Student: The surface this binder covers is a stretch of loops near the N-terminus of a pentapeptide repeat protein from Methylococcus.

The target is: MDVKKDLEKADLPGADLAYVDLSKGNLESANLPRADLRGADLRRADLSRANLSKADLSGAYLYGADLNGADLSGVKGADLENAITTRATTCPNKKPGPCRRDDWY

The starting design, a 91-residue minibinder, is: NELLEEADRYIKEIFKYLDEIEDEETANEITKKTVYYRRRIHKLIDELEKSKSKKSKKILKEAKKLIDEIYELLLEVLKKISEIRKKKKAQ

In silico complex, binder last:
């Protein structure tokens, strides 16, 4: 865990985080609805139980990101192929996870 | 480059006083100004990469270093905002 990249339980609706390096960061339970995460590096980040509803993840890197219990409803542009999603995850199409390719839209 | 010198002074000043920021309005204004510099430096980086000038390569290296520092500052200010909000809710 990278101490400098700690947004655990942060209350940051609409935050401008485009292109930030949050790789291996702790965003557990962060409240980030409508956040701008375009191009952000979220590889191996802990996003478990985070609220990312309606966030823009276009071009974001999510390899190994933990999205267990995360709310991804209405998210734009997410590539979830190598992210960790579970039955507790809400997928972009608002269905429960695990999020398959058909659920990303 | 005057933009990069201006941004460097701003970044160093905010990091110096970061722990003294106690109100959300001040932190929000710092966020806005930090985002302003981020946008301007990204635009400069885009222009320098197009020019392919030998002179621009040195400036480009400086710009990329400053953009990394801007992202670090942005994360610290956002954490401060979150801390301020958590204290307010606990009251």
């Amino acid at each position: 865990m990278d101490v400098k990249k700690d947004l655990e339980k942060a209350d940051l609706p609409g935050a401008d985080l485009a292109y930030v390096d949050l790789s291996k960061g702790n965003l557990e339970s962060a409240n980030l609805p409508r956040a701008d995460l375009r191009g952000a590096d979220l590889r191996r980040a802990d996003l478990s139980r985070a609220n990312l509803s309606k966030a823009d993840l276009s071009g974001a890197y999510l390899y190994g990101a933990d999205l267990n219990g995360a709310d991804l409803s209405g998210v734009k542009g997410a590539d979830l192929e190598n992210a960790i999603t579970t039955r507790a995850t809400t997928c972009p199409n608002k269905k429960p996870g695990p999020c398959r390719r058909d659920d990303w839209y | 480059n005057e933009l990069l010198e201006e941004a460097d002074r701003y970044i160093k000043e905010i990091f110096k006083y970061l722990d003294e920021i106690e109100d959300e309005e001040t932190a929000n204004e710092i966020t806005k100004k930090t985002v302003y510099y981020r946008r301007r430096i990204h635009k400069l980086i885009d222009e320098l990469e197009k020019s392919k000038s030998k002179k621009s390569k040195k400036i480009l290296k400086e710009a990329k270093k400053l953009i990394d520092e801007i992202y670090e500052l942005l994360l610290e200010v956002l954490k401060k905002i979150s801390e301020i909000r958590k204290k307010k809710k606990a009251q």

Tutor: Those loops mix charged and hydrophobic side chains, met mostly by the binder's third helix. All structures and outcomes here are computed rather than measured.

Student: Does Ile81Ser/Lys89Ala leave predicted binding better or worse than at the start?

Tutor: Worse. On helix 3, Ile81 rests against target Leu12 and Lys89 forms a salt bridge with target Asp11. The variant has no reliable placement, and either loss could be responsible.

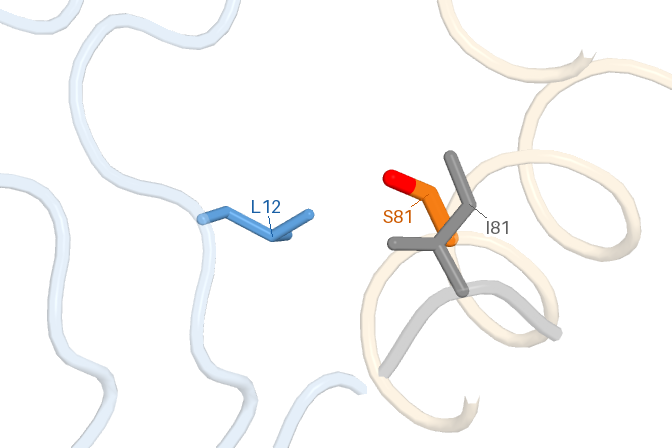
Ile81Ser beside target Leu12, with the old side chain gray, the new one orange and target residues blue. Throughout, dashed lines are the polar contacts of just the one model drawn; the discussion ignores those that don't recur across predictions.

Student: What happens to predicted binding with Arg38Lys?

Tutor: It improves, making this the running best. On helix 2, lysine keeps the salt bridge to target Asp16 and adds a hydrogen bond to target Ala18's backbone. Binder Val35 and Arg39 now reach target Asp16, and binder His42 meets target Tyr19, so the smaller side chain may seat the helix better.

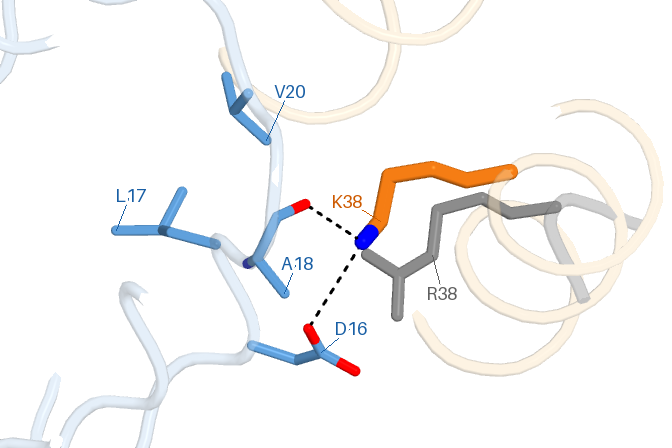
Arg38Lys with target Asp16, Leu17, Ala18 and Val20.

Student: How does Arg39Val/Leu75Tyr affect modelled binding strength?

Tutor: It falls sharply. Binder Arg39 pairs with target Asp16, while Leu75 nestles among target Leu7, Val20 and Leu22. Tyrosine may be too bulky there, but the variant's placement is uncertain and a salt bridge is removed too.

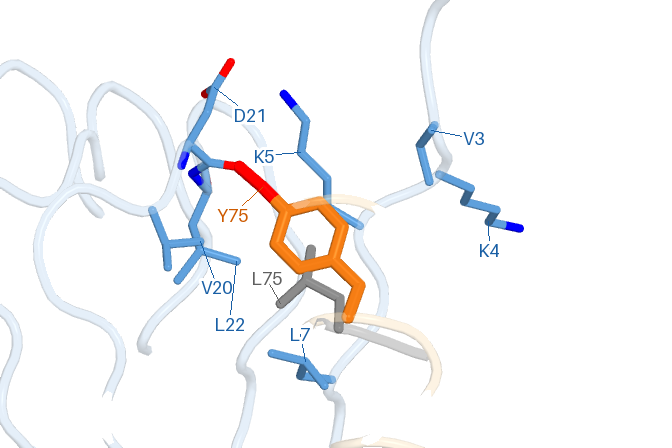
Leu75Tyr with target Leu7, Val20 and Leu22.

Student: Rate Val35Gln/His42Phe: helps, hurts, or neutral?

Tutor: It hurts predicted binding. Gln35 adds hydrogen bonds to target Asp16, which valine simply touches, but Phe42 loses histidine's contact with target Tyr19. Binder Lys38 and Arg39 also lose their salt bridges to Asp16, perhaps outweighing the gain.

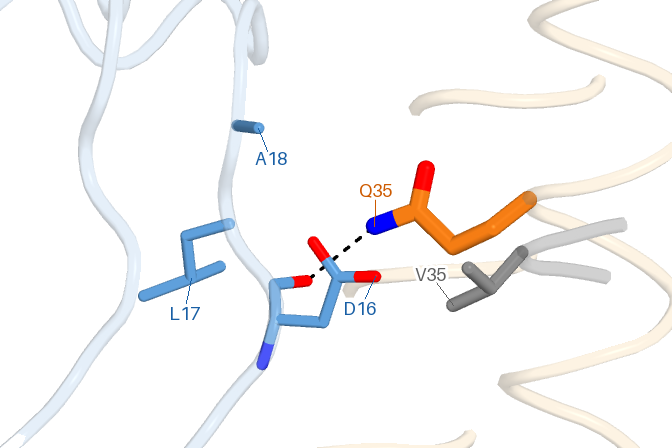
Val35Gln with target Asp16, Leu17 and Ala18.

Student: Is binding expected to be worse or better with Lys79Gln?

Tutor: Worse. Lys79 on helix 3 lies against target Leu7, and with glutamine no dependable arrangement emerges. Lysine's reach or charge may matter.

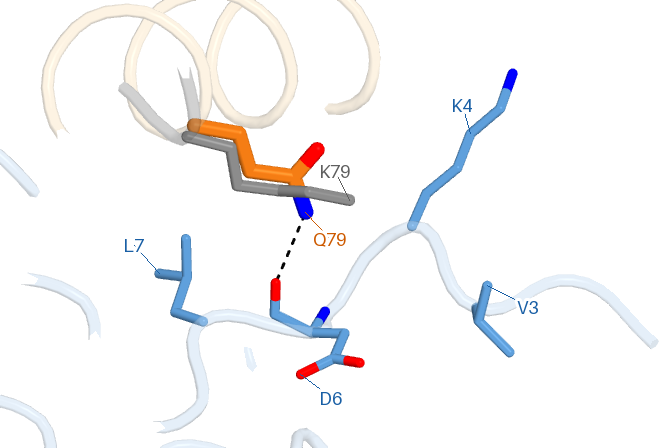
Lys79Gln with target Asp6 and Leu7.

Student: Characterise the predicted effect of Arg39His/Glu76Ile.

Tutor: Strongly favourable, and both edits carry forward. Arg39 pairs with target Asp16 but sits near the target's own Arg38. His39 hydrogen-bonds to Asp16 and touches target Tyr19, plausibly easing the repulsion. Binder position 76 makes no steady contact either way, while Lys79 gains a salt bridge to target Asp6. Neither edit can take sole credit.

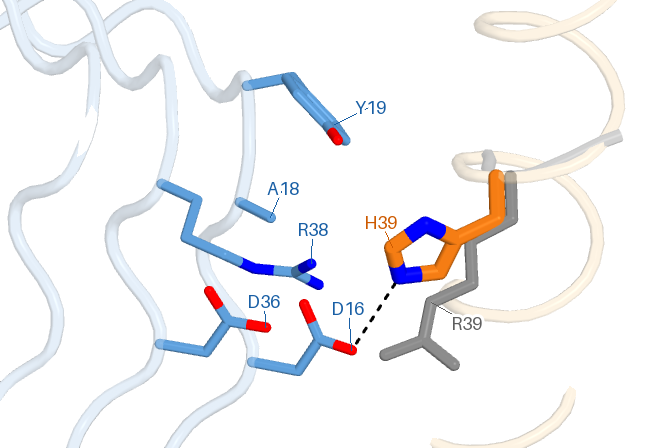
Arg39His with target Asp16, Tyr19 and Arg38.

Student: Tell me whether Tyr17Phe/Lys86Trp is predicted to bind better or worse than the running best.

Tutor: Better, so both edits stay. Binder position 17, on helix 1, has no steady target contact before or after, and Trp86 keeps lysine's hydrogen bond to target Lys9's backbone. These contacts don't explain the gain.

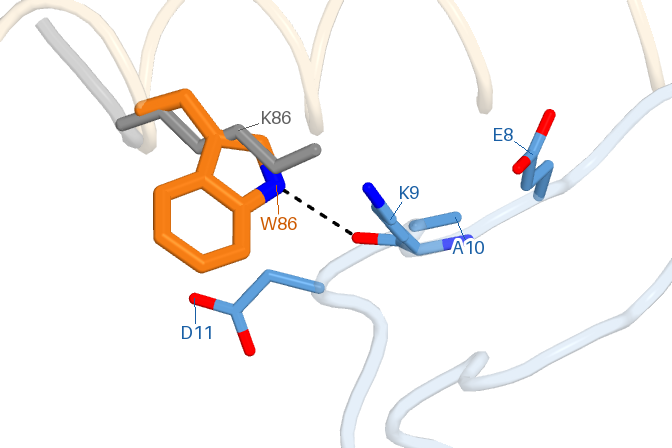
Lys86Trp with target Glu8, Lys9, Ala10 and Asp11.

Student: What happens if we go with Tyr71Arg?

Tutor: Predicted binding gets much weaker. On helix 3, Tyr71 spreads across target Tyr19, Val20 and Asp21 and hydrogen-bonds to Tyr19's backbone. Arginine only touches Tyr19, and binder His39 loses that contact. The ring's broad coverage seems to matter more than new contacts elsewhere.

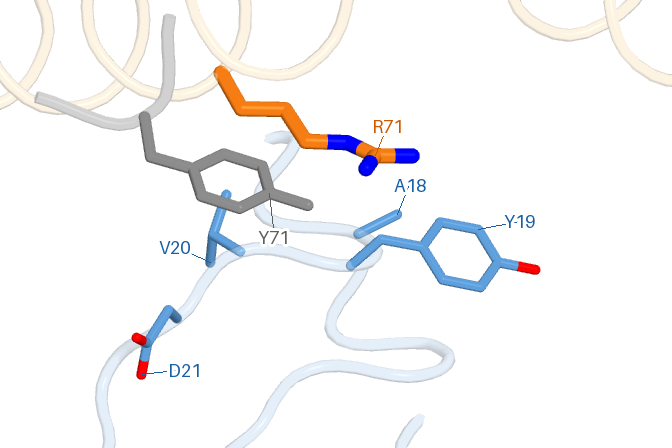
Tyr71Arg with target Ala18, Tyr19, Val20 and Asp21.

Student: Identify the impact of Tyr71Arg/Lys79Gln.

Tutor: Computed binding strength drops steeply. This removes both the ring against target Tyr19 and the charge paired with target Asp6, and no convincing placement remains.

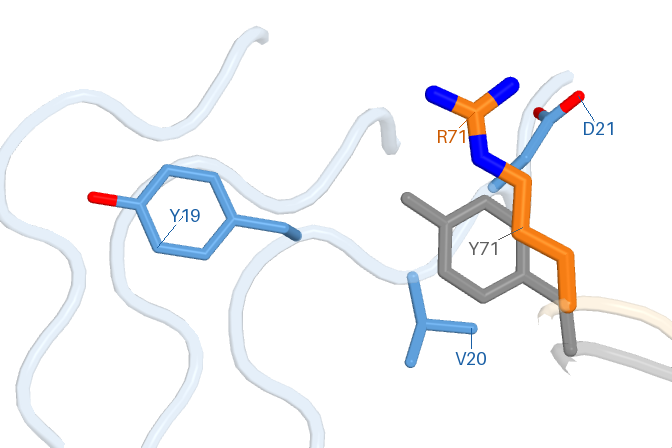
Tyr71Arg with target Tyr19, Val20 and Asp21.

Student: Does Leu75Arg/Leu78Ile help, hurt, or neither?

Tutor: It hurts badly in the prediction. Leu75 touches target Lys5, Leu7, Val20 and Leu22, and Leu78 covers target Leu12 and Leu17. The new geometry is uncertain, but burying a charge could be costly, and isoleucine's branching may fit poorly.

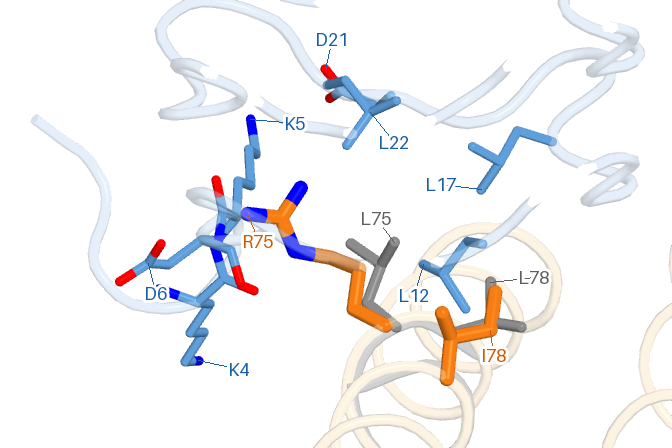
Leu75Arg/Leu78Ile laid onto the earlier design's pose, with target Lys5, Leu12, Leu17 and Leu22.

Student: Is modelled binding worse or better with Ile67Phe/Lys79Gln?

Tutor: Far worse. Phe67 reaches target Tyr19, where isoleucine makes no steady contact, but binder Tyr71 loses its hold on that residue. Gln79 trades the salt bridge with target Asp6 for a backbone hydrogen bond. Both changes may contribute.

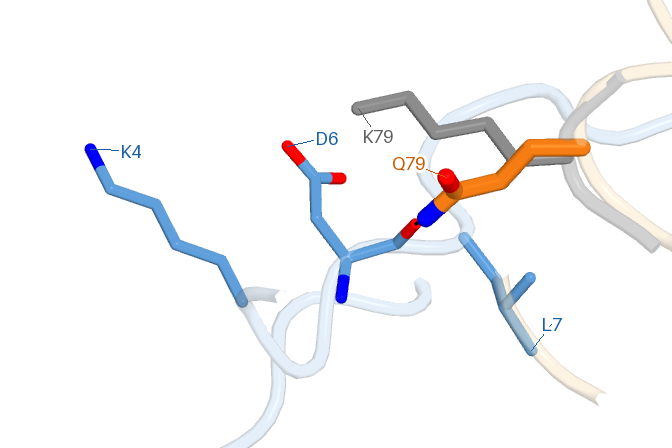
Lys79Gln with target Lys4, Asp6 and Leu7.

Student: How would you characterise Ile67Phe/Tyr71Arg?

Tutor: Neutral: predicted binding is about equal, and the running best stands. Phe67 lies against target Tyr19, while Arg71 keeps only the hydrogen bond to its backbone. Since Tyr71Arg alone does far worse, the new ring seems to compensate for the missing one.

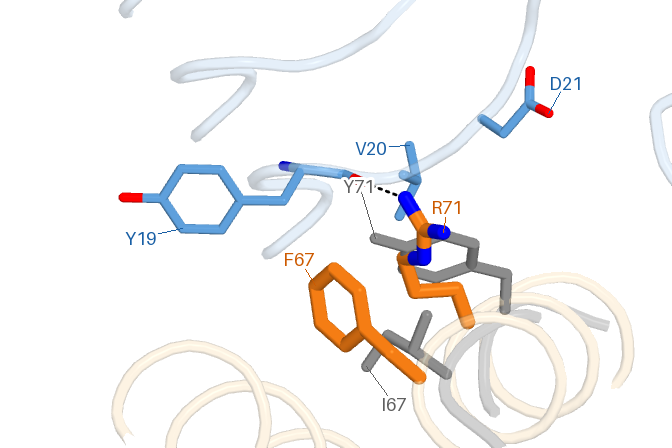
Ile67Phe/Tyr71Arg with target Tyr19, Val20 and Asp21.

Student: Does Leu78Val/Lys79Asp leave predicted binding better or worse?

Tutor: Much worse. The variant cannot be placed with confidence. Valine may fall short of leucine's partners, target Leu12 and Leu17, and aspartate would put a negative charge where lysine attracts target Asp6.

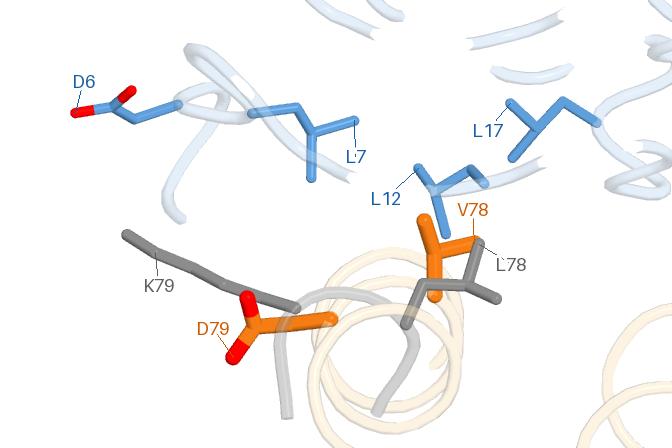
Leu78Val/Lys79Asp with target Asp6, Leu7, Leu12 and Leu17.

Student: What happens with Lys79Gln alone on the current running best?

Tutor: Modelled binding weakens. The salt bridge to target Asp6 again becomes a backbone hydrogen bond, suggesting that a neutral polar group cannot fully replace the charge.

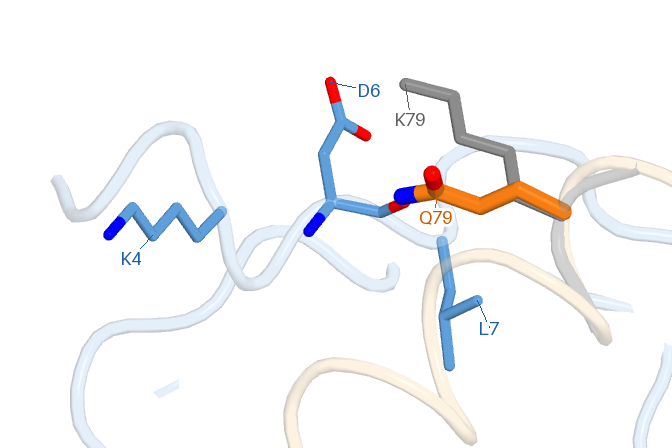
Lys79Gln beside target Lys4, Asp6 and Leu7.

Student: What is the impact of His39Arg/Tyr71Asp?

Tutor: Expected binding strength decreases greatly. Arg39 forms salt bridges with target Asp16 and Asp36, but gives up histidine's contact with target Tyr19 and approaches target Arg38. Binder Lys38 loses its salt bridge. Of tyrosine's partners, Asp71 retains only target Val20. The new charge pairs apparently cannot cover these losses.

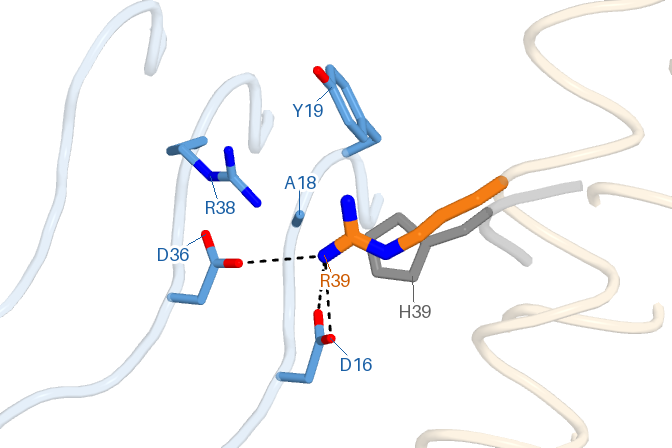
His39Arg with target Asp16, Tyr19, Asp36 and Arg38.

Student: Rate Lys38Ile/Leu78Phe: helps, hurts, or neutral?

Tutor: It hurts predicted binding severely. No trustworthy arrangement emerges. Isoleucine cannot make lysine's polar bonds to target Asp16 and Ala18, and phenylalanine may crowd target Leu12 and Leu17, where leucine fits.

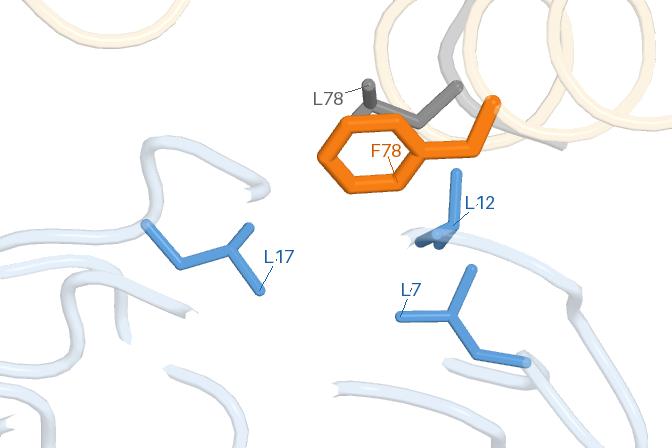
Leu78Phe with target Leu7, Leu12 and Leu17.

Student: Is binding worse or better with Ile67Phe alone?

Tutor: Neither; the prediction is roughly unchanged, and the edit isn't kept. Phe67 gains contact with target Tyr19 as binder Tyr71 loses it, so the two rings may compete for one partner.

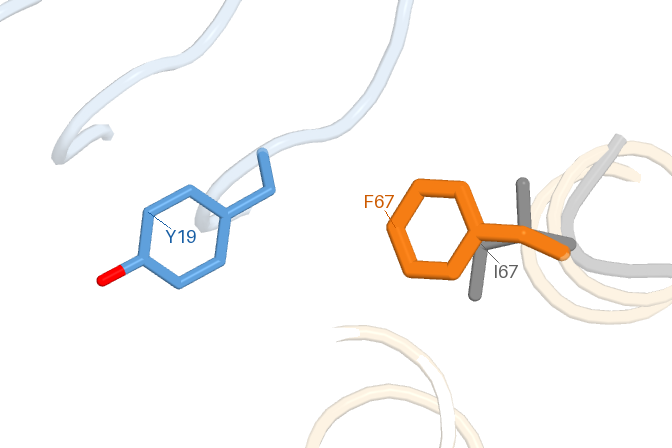
Ile67Phe with target Tyr19.

Student: Characterise the effect of Val35Lys.

Tutor: Very unfavourable for computed binding. Like valine, lysine touches target Asp16, forming no salt bridge. Binder His39 loses its hydrogen bond to Asp16 and its contact with target Tyr19, so the long side chain may disturb its neighbour.

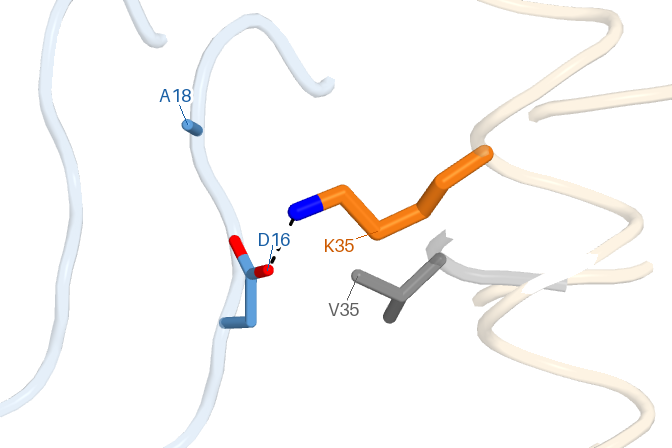
Val35Lys with target Asp16 and Ala18.

Student: Tell me whether His42Ile/Lys89Tyr does better or worse than the running best.

Tutor: Worse, by the prediction. Ile42 still touches target Tyr19. Tyr89 replaces the salt bridge to target Asp11 with a hydrogen bond and packing, and binder Trp86 also reaches Asp11. The lost charge may matter, though either edit could be responsible.

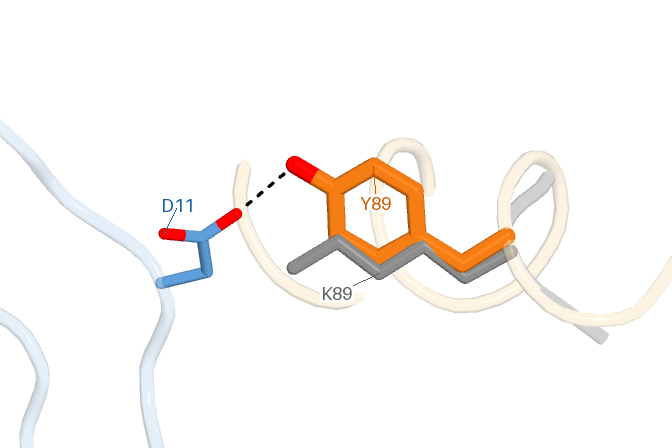
Lys89Tyr with target Asp11.

Student: Which design is best overall?

Tutor: The one carrying Tyr17Phe/Arg38Lys/Arg39His/Glu76Ile/Lys86Trp. It is predicted to bind far better than the start, with a confidently modelled interface.

Its sequence is: NELLEEADRYIKEIFKFLDEIEDEETANEITKKTVYYKHRIHKLIDELEKSKSKKSKKILKEAKKLIDEIYELLLIVLKKISEIRWKKKAQ

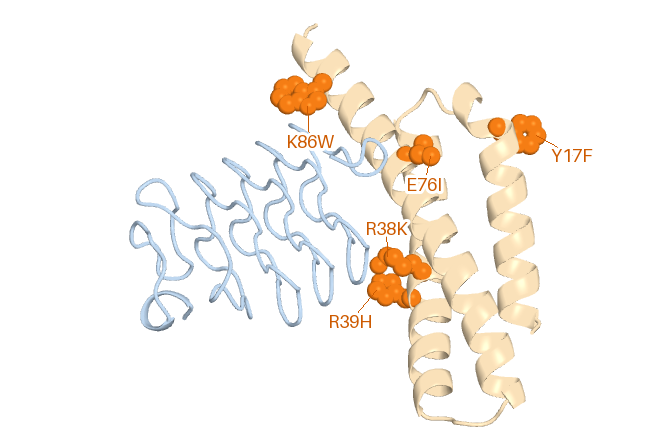
The final complex, target pale blue and binder pale orange, with side chains that differ from the start as orange spheres.

Student: What does this target want from a binder?

Tutor: The predictions favour a hydrophobic centre on helix 3: Tyr71 across target Tyr19 and Val20, with Leu75 and Leu78 against the target's leucines. Positive charges belong around it, with Lys38, Lys79 and Lys89 meeting target Asp16, Asp6 and Asp11 respectively. Binder Ser82, Arg85 and Trp86 add hydrogen bonds to the target's backbone. On helix 2, the favoured design has compact Val35 beside target Asp16 and histidines at 39 and 42 against target Tyr19.

They argue against neutralising binder position 79, putting lysine at 35, or removing the ring at 71 without another nearby. Replacing either central leucine or restoring arginine at 39 also looks unfavourable, though that evidence comes only from paired edits.